Engineer: The target is large ribosomal subunit protein bL17 from the Patescibacteria group, possibly just one domain of it. The site is a helical surface where arginines lie among nonpolar residues, and the binder is a 93-residue minibinder.

Target sequence: MRHLKKGKKFGRLRGDRRAFLRNLVNDLLRVGKIETTETRAKAIRPVAERLITIAKAQTLASRRLLLSRVHNVKIMEKLMRDIGPRYAERPGGYLRIVKLGKSRKRDGGRVARIEFV

Starting binder: MTKEEKEKEWANFIDRMLKAYAPDLIVDAPGVELKVKAKLEKDEESGEDIYDVKVTVTTPDKSQEFTLKVFPEDIMSDDIFDLFDEVVDFLEQ

A model of the two together, with the target as the first chain:
């Protein structure tokens, strides 16, 4: 059984935390709304909004930059083909955070929905 | 945006991202504090805007400062995540 504690001392998990954040951002961009903790929603909103702004430039350079950041060709293509053009006339503020009225589970974490405007 | 507003925006961005990167070590750990500052400068080689980011991590028994220069387009870059991994390594010592 592999445990997170085992890998942290040998550097094997340098990518796991990165992948989690990339997957969270990619899930938001893929689906258009996700439920997560308020802390996570506030962290990823500026990241996702900057990615959308890059996509609005609609250049080969912006395409390459997006791919290097999201590590997912389908998400990069959705940014370039759909999301970027969708917000072409909006100068910013493409995502909103809606606090949900209940804790998600027994852990008591505050739940929020982050979604496209 | 003013220079000061840009610096605050970037400091807040790094603070929130690092807390989301390692919530177990920072948010859920008693006595751990982050202080993030960003200073907007000109990169000597390119002349473009660059942020000099300073992250101070304090626990009940130790403190360390981490620095990185990042361009505005370096969102989710390996350089930023490398700094975050240095913080994780420090907190796990």
């Amino acid at each position: 059984m592999r445990h997170l504690k085992k890998g942290k001392k040998f550097g094997r998990l340098r990518g796991d935390r990165r992948a989690f954040l990339r997957n969270l951002v990619n899930d938001l961009l893929r689906v258009g709304k996700i439920e997560t903790t308020e802390t996570r929603a506030k962290a990823i909103r500026p990241v996702a909004e900057r990615l959308i702004t890059i996509a609005k430039a609609q250049t080969l350079a912006s395409r390459r930059l997006l791919l290097s950041r999201v590590h997912n060709v389908k998400i990069m293509e959705k940014l370039m083909r759909d999301i970027g053009p969708r917000y072409a006339e909006r100068p910013g503020g493409y995502l909103r955070i809606v606090k949900l009225g209940k804790s998600r589970k027994r852990d008591g974490g505050r739940v929020a929905r982050i979604e496209f405007v | 945006m003013t220079k000061e507003e840009k610096e605050k925006e970037w400091a807040n961005f790094i603070d929130r991202m690092l807390k989301a990167y390692a919530p177990d070590l920072i948010v859920d750990a008693p006595g751990v504090e982050l202080k993030v500052k960003a200073k907007l400068e000109k990169d000597e080689e390119s002349g473009e805007d660059i942020y000099d980011v300073k992250v101070t991590v304090t626990t009940p028994d130790k403190s360390q400062e981490f620095t990185l220069k990042v361009f505005p387009e370096d969102i989710m870059s390996d350089d930023i995540f490398d700094l975050f991994d240095e913080v994780v390594d420090f907190l796990e010592q």

How do they meet?

Analyst: Every structure and outcome we discuss is computed, not measured. On the binder's first helix, Phe13, Met17 and Tyr21 cover target residues including Leu21, Pro46 and Val47. A binder loop sets Ile75 and Met76 against target Val47, Leu51 and nearby arginines. Aspartates on the binder's second and third helices pair with target Arg14, Arg17, Arg18 and Arg22.

Engineer: Call the best design so far the parent. Can a variant with p.Glu73Gln, p.Asp78Asn and p.Asp85Glu out-bind it?

Analyst: No, it ties in the prediction, so the parent stays. Binder Asn78 replaces salt bridges to target Arg18 and Arg22 with hydrogen bonds, and Glu85 loses the bridge to Arg18. In the binder loop, Gln73 still touches target Leu65 but drops the backbone hydrogen bond to Arg69. Together these losses appear tolerable.

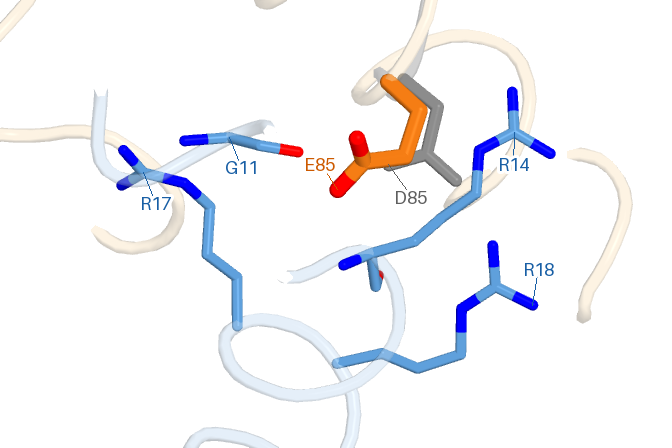
The change p.Asp85Glu near target Arg14, Arg17 and Arg18, with the old side chain gray, the new one orange and target residues blue. Dashes in these pictures mark polar contacts in a single prediction; only those that persist from model to model count as bonds in the text.

Engineer: Do p.Arg16Val, p.Tyr21Leu and p.Asp82Glu leave binding unchanged?

Analyst: No, predicted binding goes down sharply. The variant cannot be placed reliably, so its contacts are unknown. In the parent, Tyr21 lies against target Arg17, Arg18 and Leu21, binder Arg16 touches target Ala43, and binder Asp82 pairs with target Arg18. Losing the broad aromatic ring may matter, but it isn't isolated.

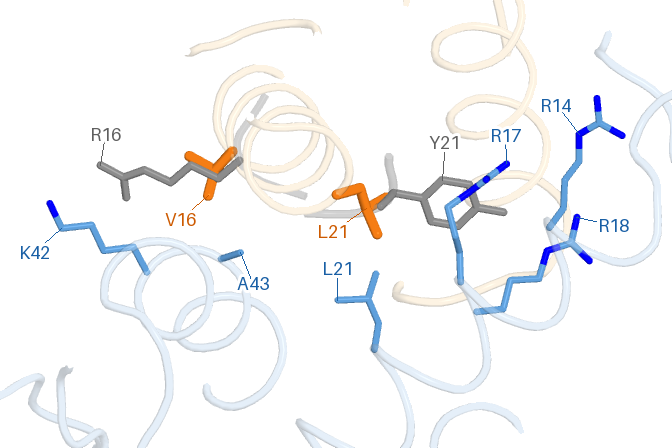
The changes p.Tyr21Leu and p.Arg16Val, with target Arg17, Arg18, Leu21 and Ala43.

Engineer: In the model, do p.Asp82Ser and p.Glu92Arg tighten or loosen the complex?

Analyst: They loosen the modelled complex greatly. On the binder's third helix, Ser82 offers target Arg18 a hydrogen bond in place of a salt bridge, while Arg92 brings positive charge close to target Arg17. Both plausibly weaken the attraction to this basic patch.

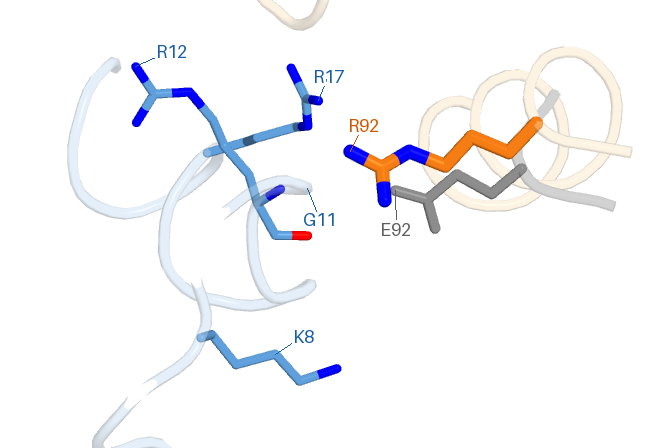
The change p.Glu92Arg, with target Lys8, Arg12 and Arg17.

Engineer: Can the variant with p.Glu9Asp, p.Arg16Lys and p.Glu92Tyr out-bind the parent?

Analyst: No, a tie is predicted. Binder Asp9 keeps the salt bridge to target Arg50, and Lys16 still rests on target Ala43, as suits conservative changes. Binder Tyr92 gains a hydrogen bond to target Arg17, while binder Trp10 and Met76 lose contact with target Arg50 and Arg69, respectively.

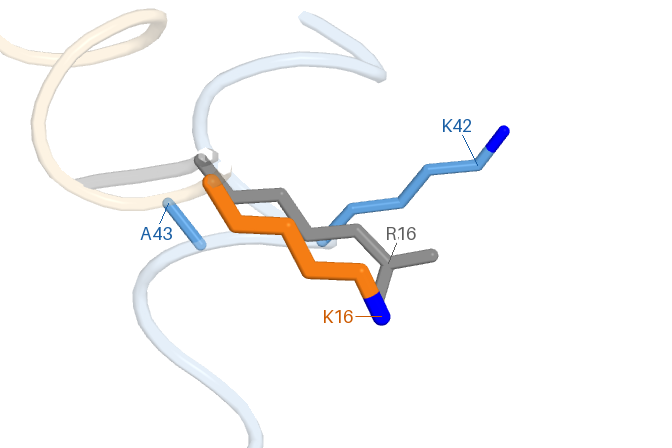
The change p.Arg16Lys beside target Lys42 and Ala43.

Engineer: Is binding the same after p.Phe13Val and p.Asp85Ser?

Analyst: No, it is predicted to go down. The binder's Phe13 ring spans target Pro46, Val47 and Arg50, whereas the smaller valine reaches only Pro46. Binder Ser85 also gives up the bridge to target Arg18. That bridge disappears in an earlier tie too, so I suspect the missing ring more.

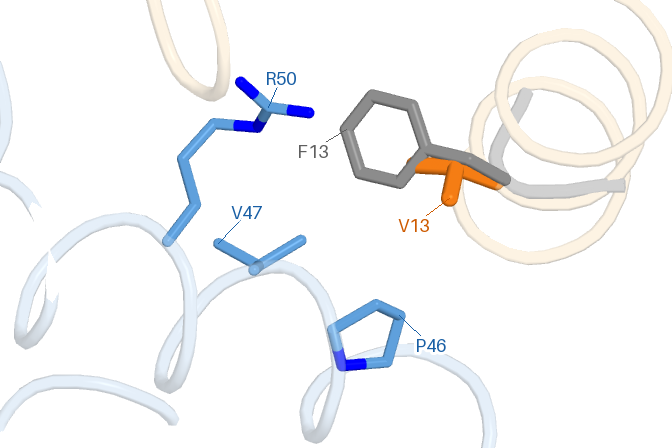
The change p.Phe13Val, with target Pro46, Val47 and Arg50.

Engineer: Do p.Arg16Ile and p.Met76Leu tighten or loosen the modelled complex?

Analyst: They tighten it in the model, and this variant becomes the parent. Binder Ile16 touches target Lys42 as well as Ala43, and removes a positive charge beside that lysine. Loop residue Leu76 keeps target Val47 and Arg69, loses Val70 and gains a backbone hydrogen bond to Arg22. Less repulsion or a better loop fit could be responsible.

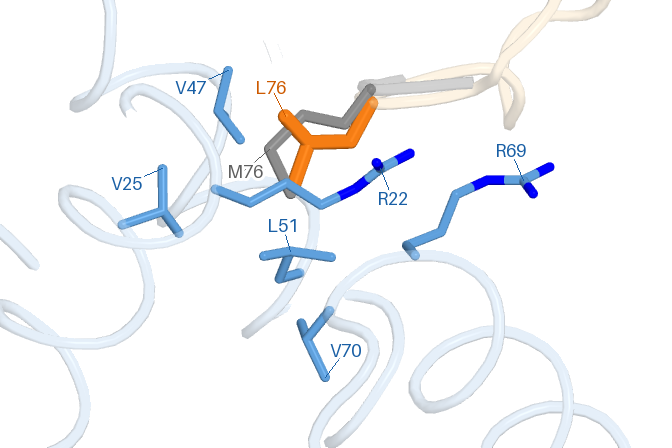
The change p.Met76Leu among target Arg22, Val47, Arg69 and Val70.

Engineer: Can p.Leu76Tyr, p.Asp89Arg and p.Glu92Ile improve on this new parent?

Analyst: No, predicted binding falls far short. Binder Tyr76 finds room and even reaches target Val25. On the third helix, though, Arg89 loses the salt bridge to target Arg14, and Ile92 makes no lasting contact. Removing acids and adding arginine probably suits this positive surface poorly.

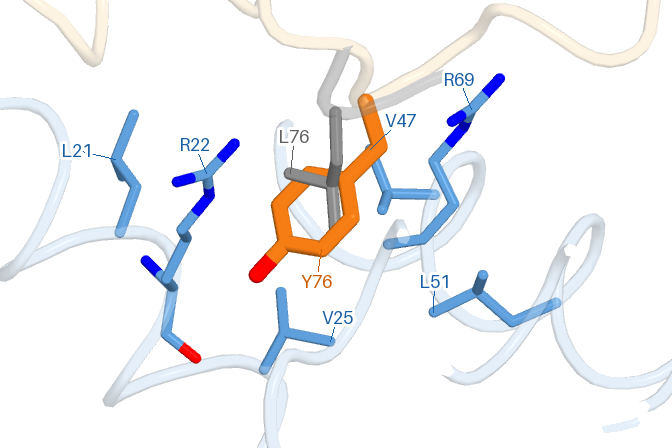
The change p.Leu76Tyr, with target Arg22, Val25, Val47 and Arg69.

Engineer: Do p.Ala20Ile and p.Asp24Gln leave binding unchanged?

Analyst: No, computed binding drops steeply. Binder Ala20 only grazes the target, while isoleucine reaches target Phe20, Leu21 and Arg40. But on the binder's second helix, neutral Gln24 loses the salt bridge to target Arg17. Either that loss outweighs the added packing, or isoleucine is too bulky here.

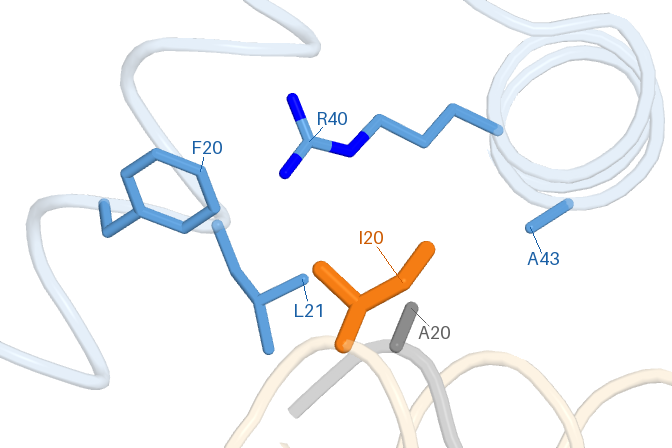
The change p.Ala20Ile near target Phe20, Leu21, Arg40 and Ala43.

Engineer: Is the complex tighter or looser with p.Ala20Met and p.Ile75Glu?

Analyst: Much looser, the model predicts. Binder Met20 reaches target Leu21 and Arg40. Binder Glu75 forms a salt bridge with target Arg50, but loses isoleucine's contact with Leu51 and its backbone hydrogen bond to Arg69. Drawing a carboxylate out of water into this partly nonpolar spot may cost more than the bridge repays.

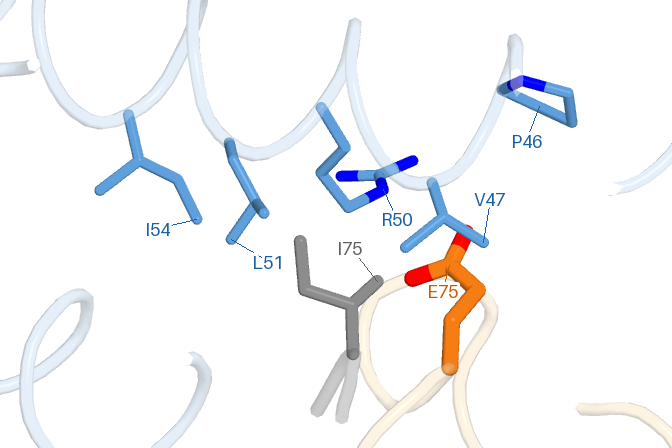
The change p.Ile75Glu, with target Val47, Arg50 and Leu51.

Engineer: Can a variant carrying p.Tyr21Glu and p.Pro72Leu out-bind the parent?

Analyst: No, it is predicted to fall far short, with no dependable bound arrangement. The parent's Tyr21 has a backbone hydrogen bond to target Arg17 besides its packing, and its Pro72 has one to target Arg50. Glutamate cannot supply a ring's surface, and losing proline may relax the loop, but both explanations are inferences.

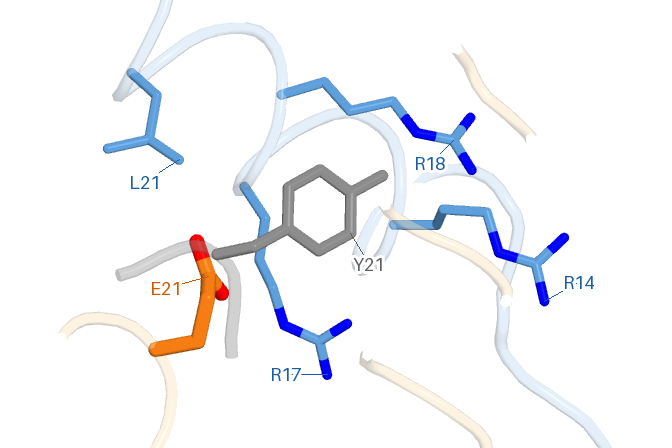
The change p.Tyr21Glu near target Arg14, Arg17, Arg18 and Leu21.

Engineer: Does binding hold level with p.Glu9Gly, p.Met17Tyr and p.Asp89Gly?

Analyst: No, predicted binding goes down. Binder Tyr17 keeps target Val47 and trades Ala43 for Leu21. Binder Gly89 loses the bridge to target Arg14, while Gly9 gives up only a marginal contact. Glycine also tends to destabilize helices, so several causes are possible.

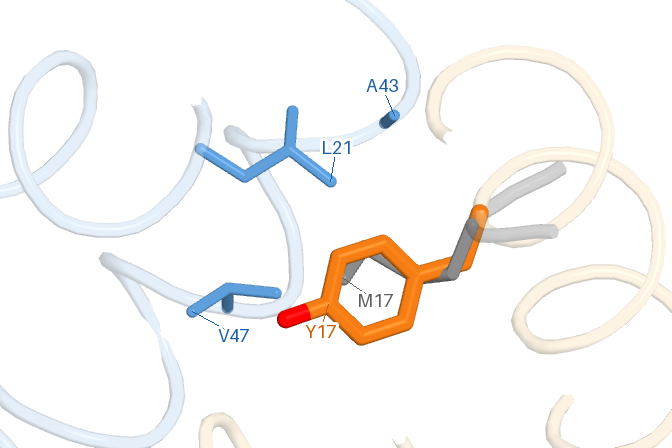
The change p.Met17Tyr, with target Leu21, Ala43 and Val47.

Engineer: Do p.Ile16Ala, p.Asp24Ala and p.Asp74Leu tighten or loosen the complex?

Analyst: They loosen the computed complex greatly. Binder Ala16 keeps target Ala43 but no longer reaches Lys42. Replacing binder Asp24 and Asp74 removes salt bridges to target Arg17 and Arg69, respectively. Packing and charge pairing diminish together, and either could contribute.

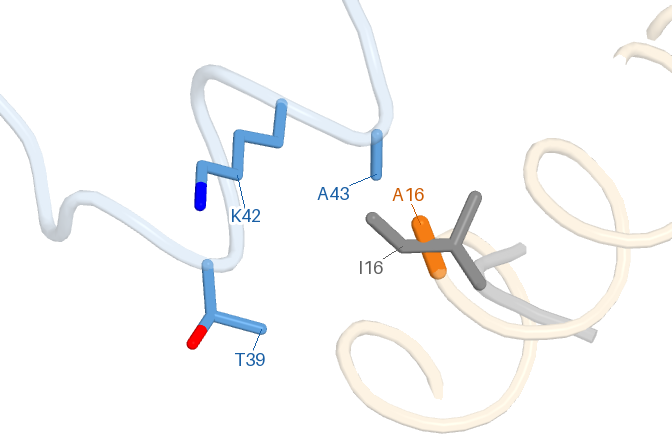
The change p.Ile16Ala beside target Thr39, Lys42 and Ala43.

Engineer: Can the variant with p.Ala20Val, p.Asp28Glu and p.Ile75Val out-bind the parent?

Analyst: Yes, it can in the prediction, and it becomes the parent. Binder Val20 settles against target Leu21, Thr39, Arg40 and Ala43, where alanine hardly reaches. Binder Val75 keeps isoleucine's contacts and adds target Val47, while Glu28 stays off the interface. The compact valines seem to fit well, though neither earns the credit alone.

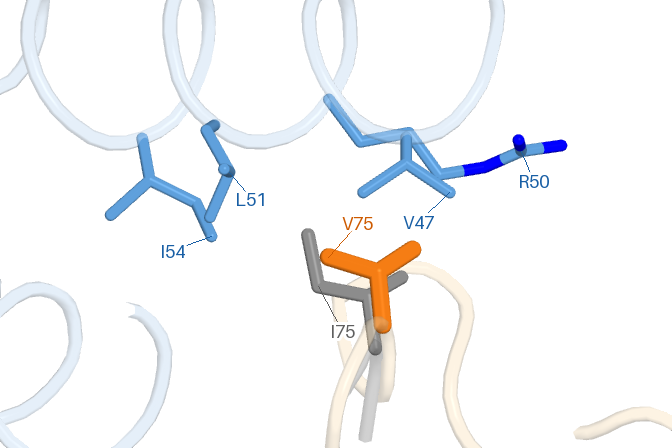
The change p.Ile75Val among target Val47, Arg50, Leu51 and Ile54.

Engineer: Do p.Leu25Phe and p.Phe81Trp leave binding unchanged?

Analyst: No, predicted binding falls sharply. Binder position 25 only brushes target Arg17 either way, and Trp81 adds target Leu21 to its Arg18 contact. Meanwhile binder Met17 loses Leu21, and the loop loses a backbone hydrogen bond to target Arg22 and some packing on Arg69. The larger rings may displace their neighbours.

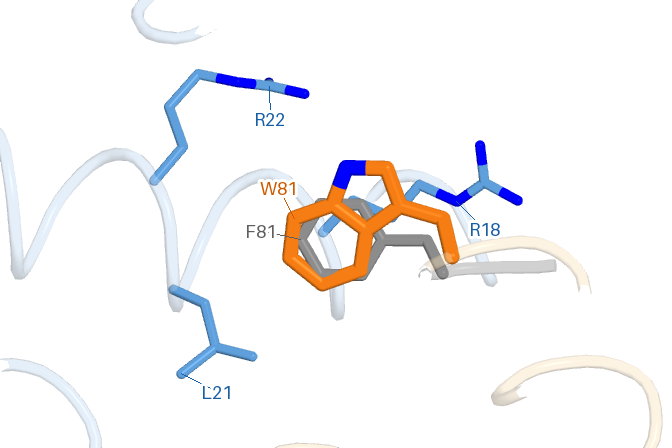
The change p.Phe81Trp, with target Arg18, Leu21 and Arg22.

Engineer: In the model, do p.Trp10Phe, p.Ile16Ala and p.Asp24Pro tighten or loosen the complex?

Analyst: The modelled complex is far looser. Binder Phe10 scarcely reaches target Arg50, where tryptophan rests, and Ala16 loses target Thr39 and Lys42. Binder Pro24 removes the bridge to target Arg17 and may distort its helix. A new bridge from binder Asp85 to that arginine apparently cannot compensate.

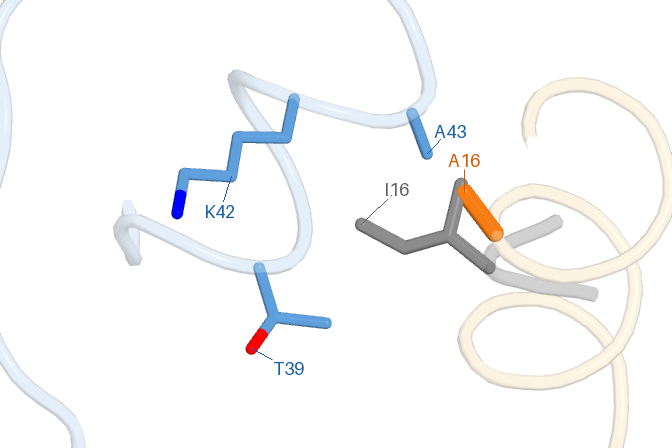
The change p.Ile16Ala, with target Thr39, Lys42 and Ala43.

Engineer: Can a variant with p.Glu28Asp, p.Glu48Lys and p.Leu83Phe out-bind the parent?

Analyst: Yes, it is predicted to, and it becomes the parent, with position 28 back to aspartate. These binder positions, on the second helix, second strand and third helix, make no lasting target contact before or after. Binder Val20 and Glu73 even lose target Leu21 and Ile54, respectively. The contacts don't explain the gain.

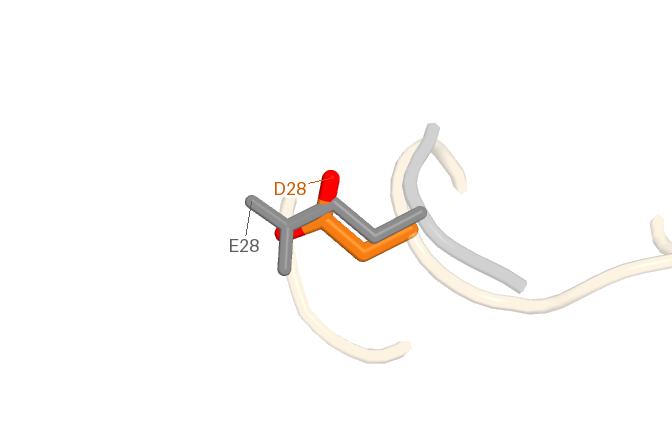
The change p.Glu28Asp, with no target residue close enough to draw.

Engineer: Is binding unchanged by p.Val75Glu and p.Val88Arg?

Analyst: No, expected binding goes far down, and the variant has no trustworthy placement. The parent's Val75 sits against target Val47, Arg50 and Leu51, and its Val88 skims target Arg17. An acid in the nonpolar patch and an arginine beside another are both plausible liabilities.

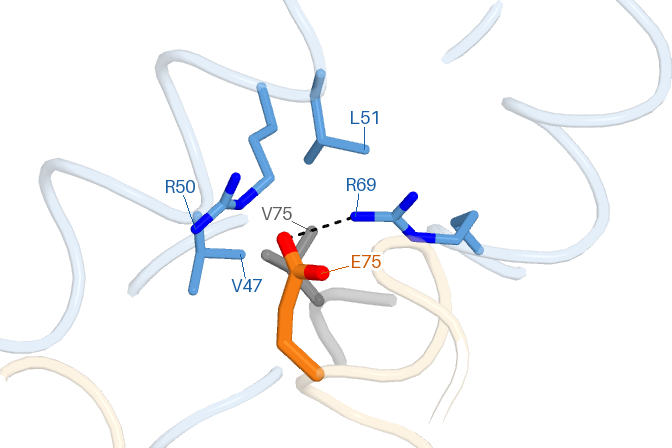
The change p.Val75Glu near target Val47, Arg50, Leu51 and Arg69.

Engineer: Which design is best overall?

Analyst: The current parent, predicted to bind far better than the start. It carries p.Arg16Ile, p.Ala20Val, p.Glu48Lys, p.Ile75Val, p.Met76Leu and p.Leu83Phe.

Final binder: MTKEEKEKEWANFIDIMLKVYAPDLIVDAPGVELKVKAKLEKDEESGKDIYDVKVTVTTPDKSQEFTLKVFPEDVLSDDIFDFFDEVVDFLEQ

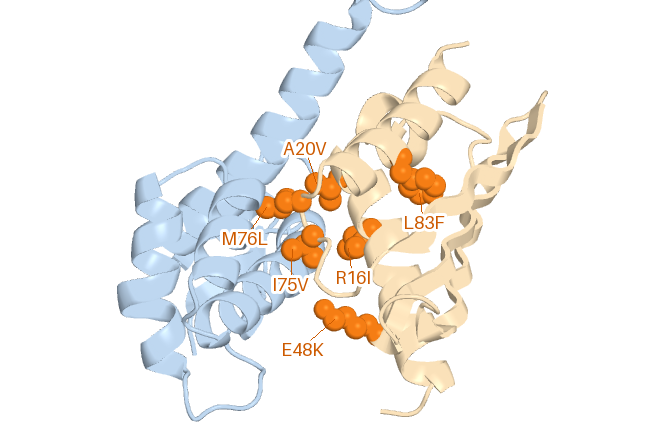
The whole final complex, with the target pale blue, the binder pale orange and side chains that differ from the start as orange spheres.

Engineer: What does this target want from a binder?

Analyst: The predictions favor a closely fitted nonpolar centre bordered by acids. On the binder's first helix, that means aromatic Trp10, Phe13 and Tyr21 with aliphatic Ile16, Met17 and Val20, covering target Leu21, Ala43, Pro46, Val47 and neighbouring arginines. In the binder loop, they favor Val75 and Leu76 against the target's Val47 and Leu51 patch.

Around that centre, they favor binder Asp24 facing target Arg17, Asp82 facing Arg18, Asp89 facing Arg14 and Asp74 facing Arg69. Every variant replacing one of those aspartates fares worse, although always alongside other changes. Binder Asp78 and Asp85 appear more forgiving.

The predictions argue against removing the rings at binder positions 13 and 21, putting an acid at 75, enlarging 25 and 81 together, or adding arginine at 88, 89 or 92, near the target's own arginines.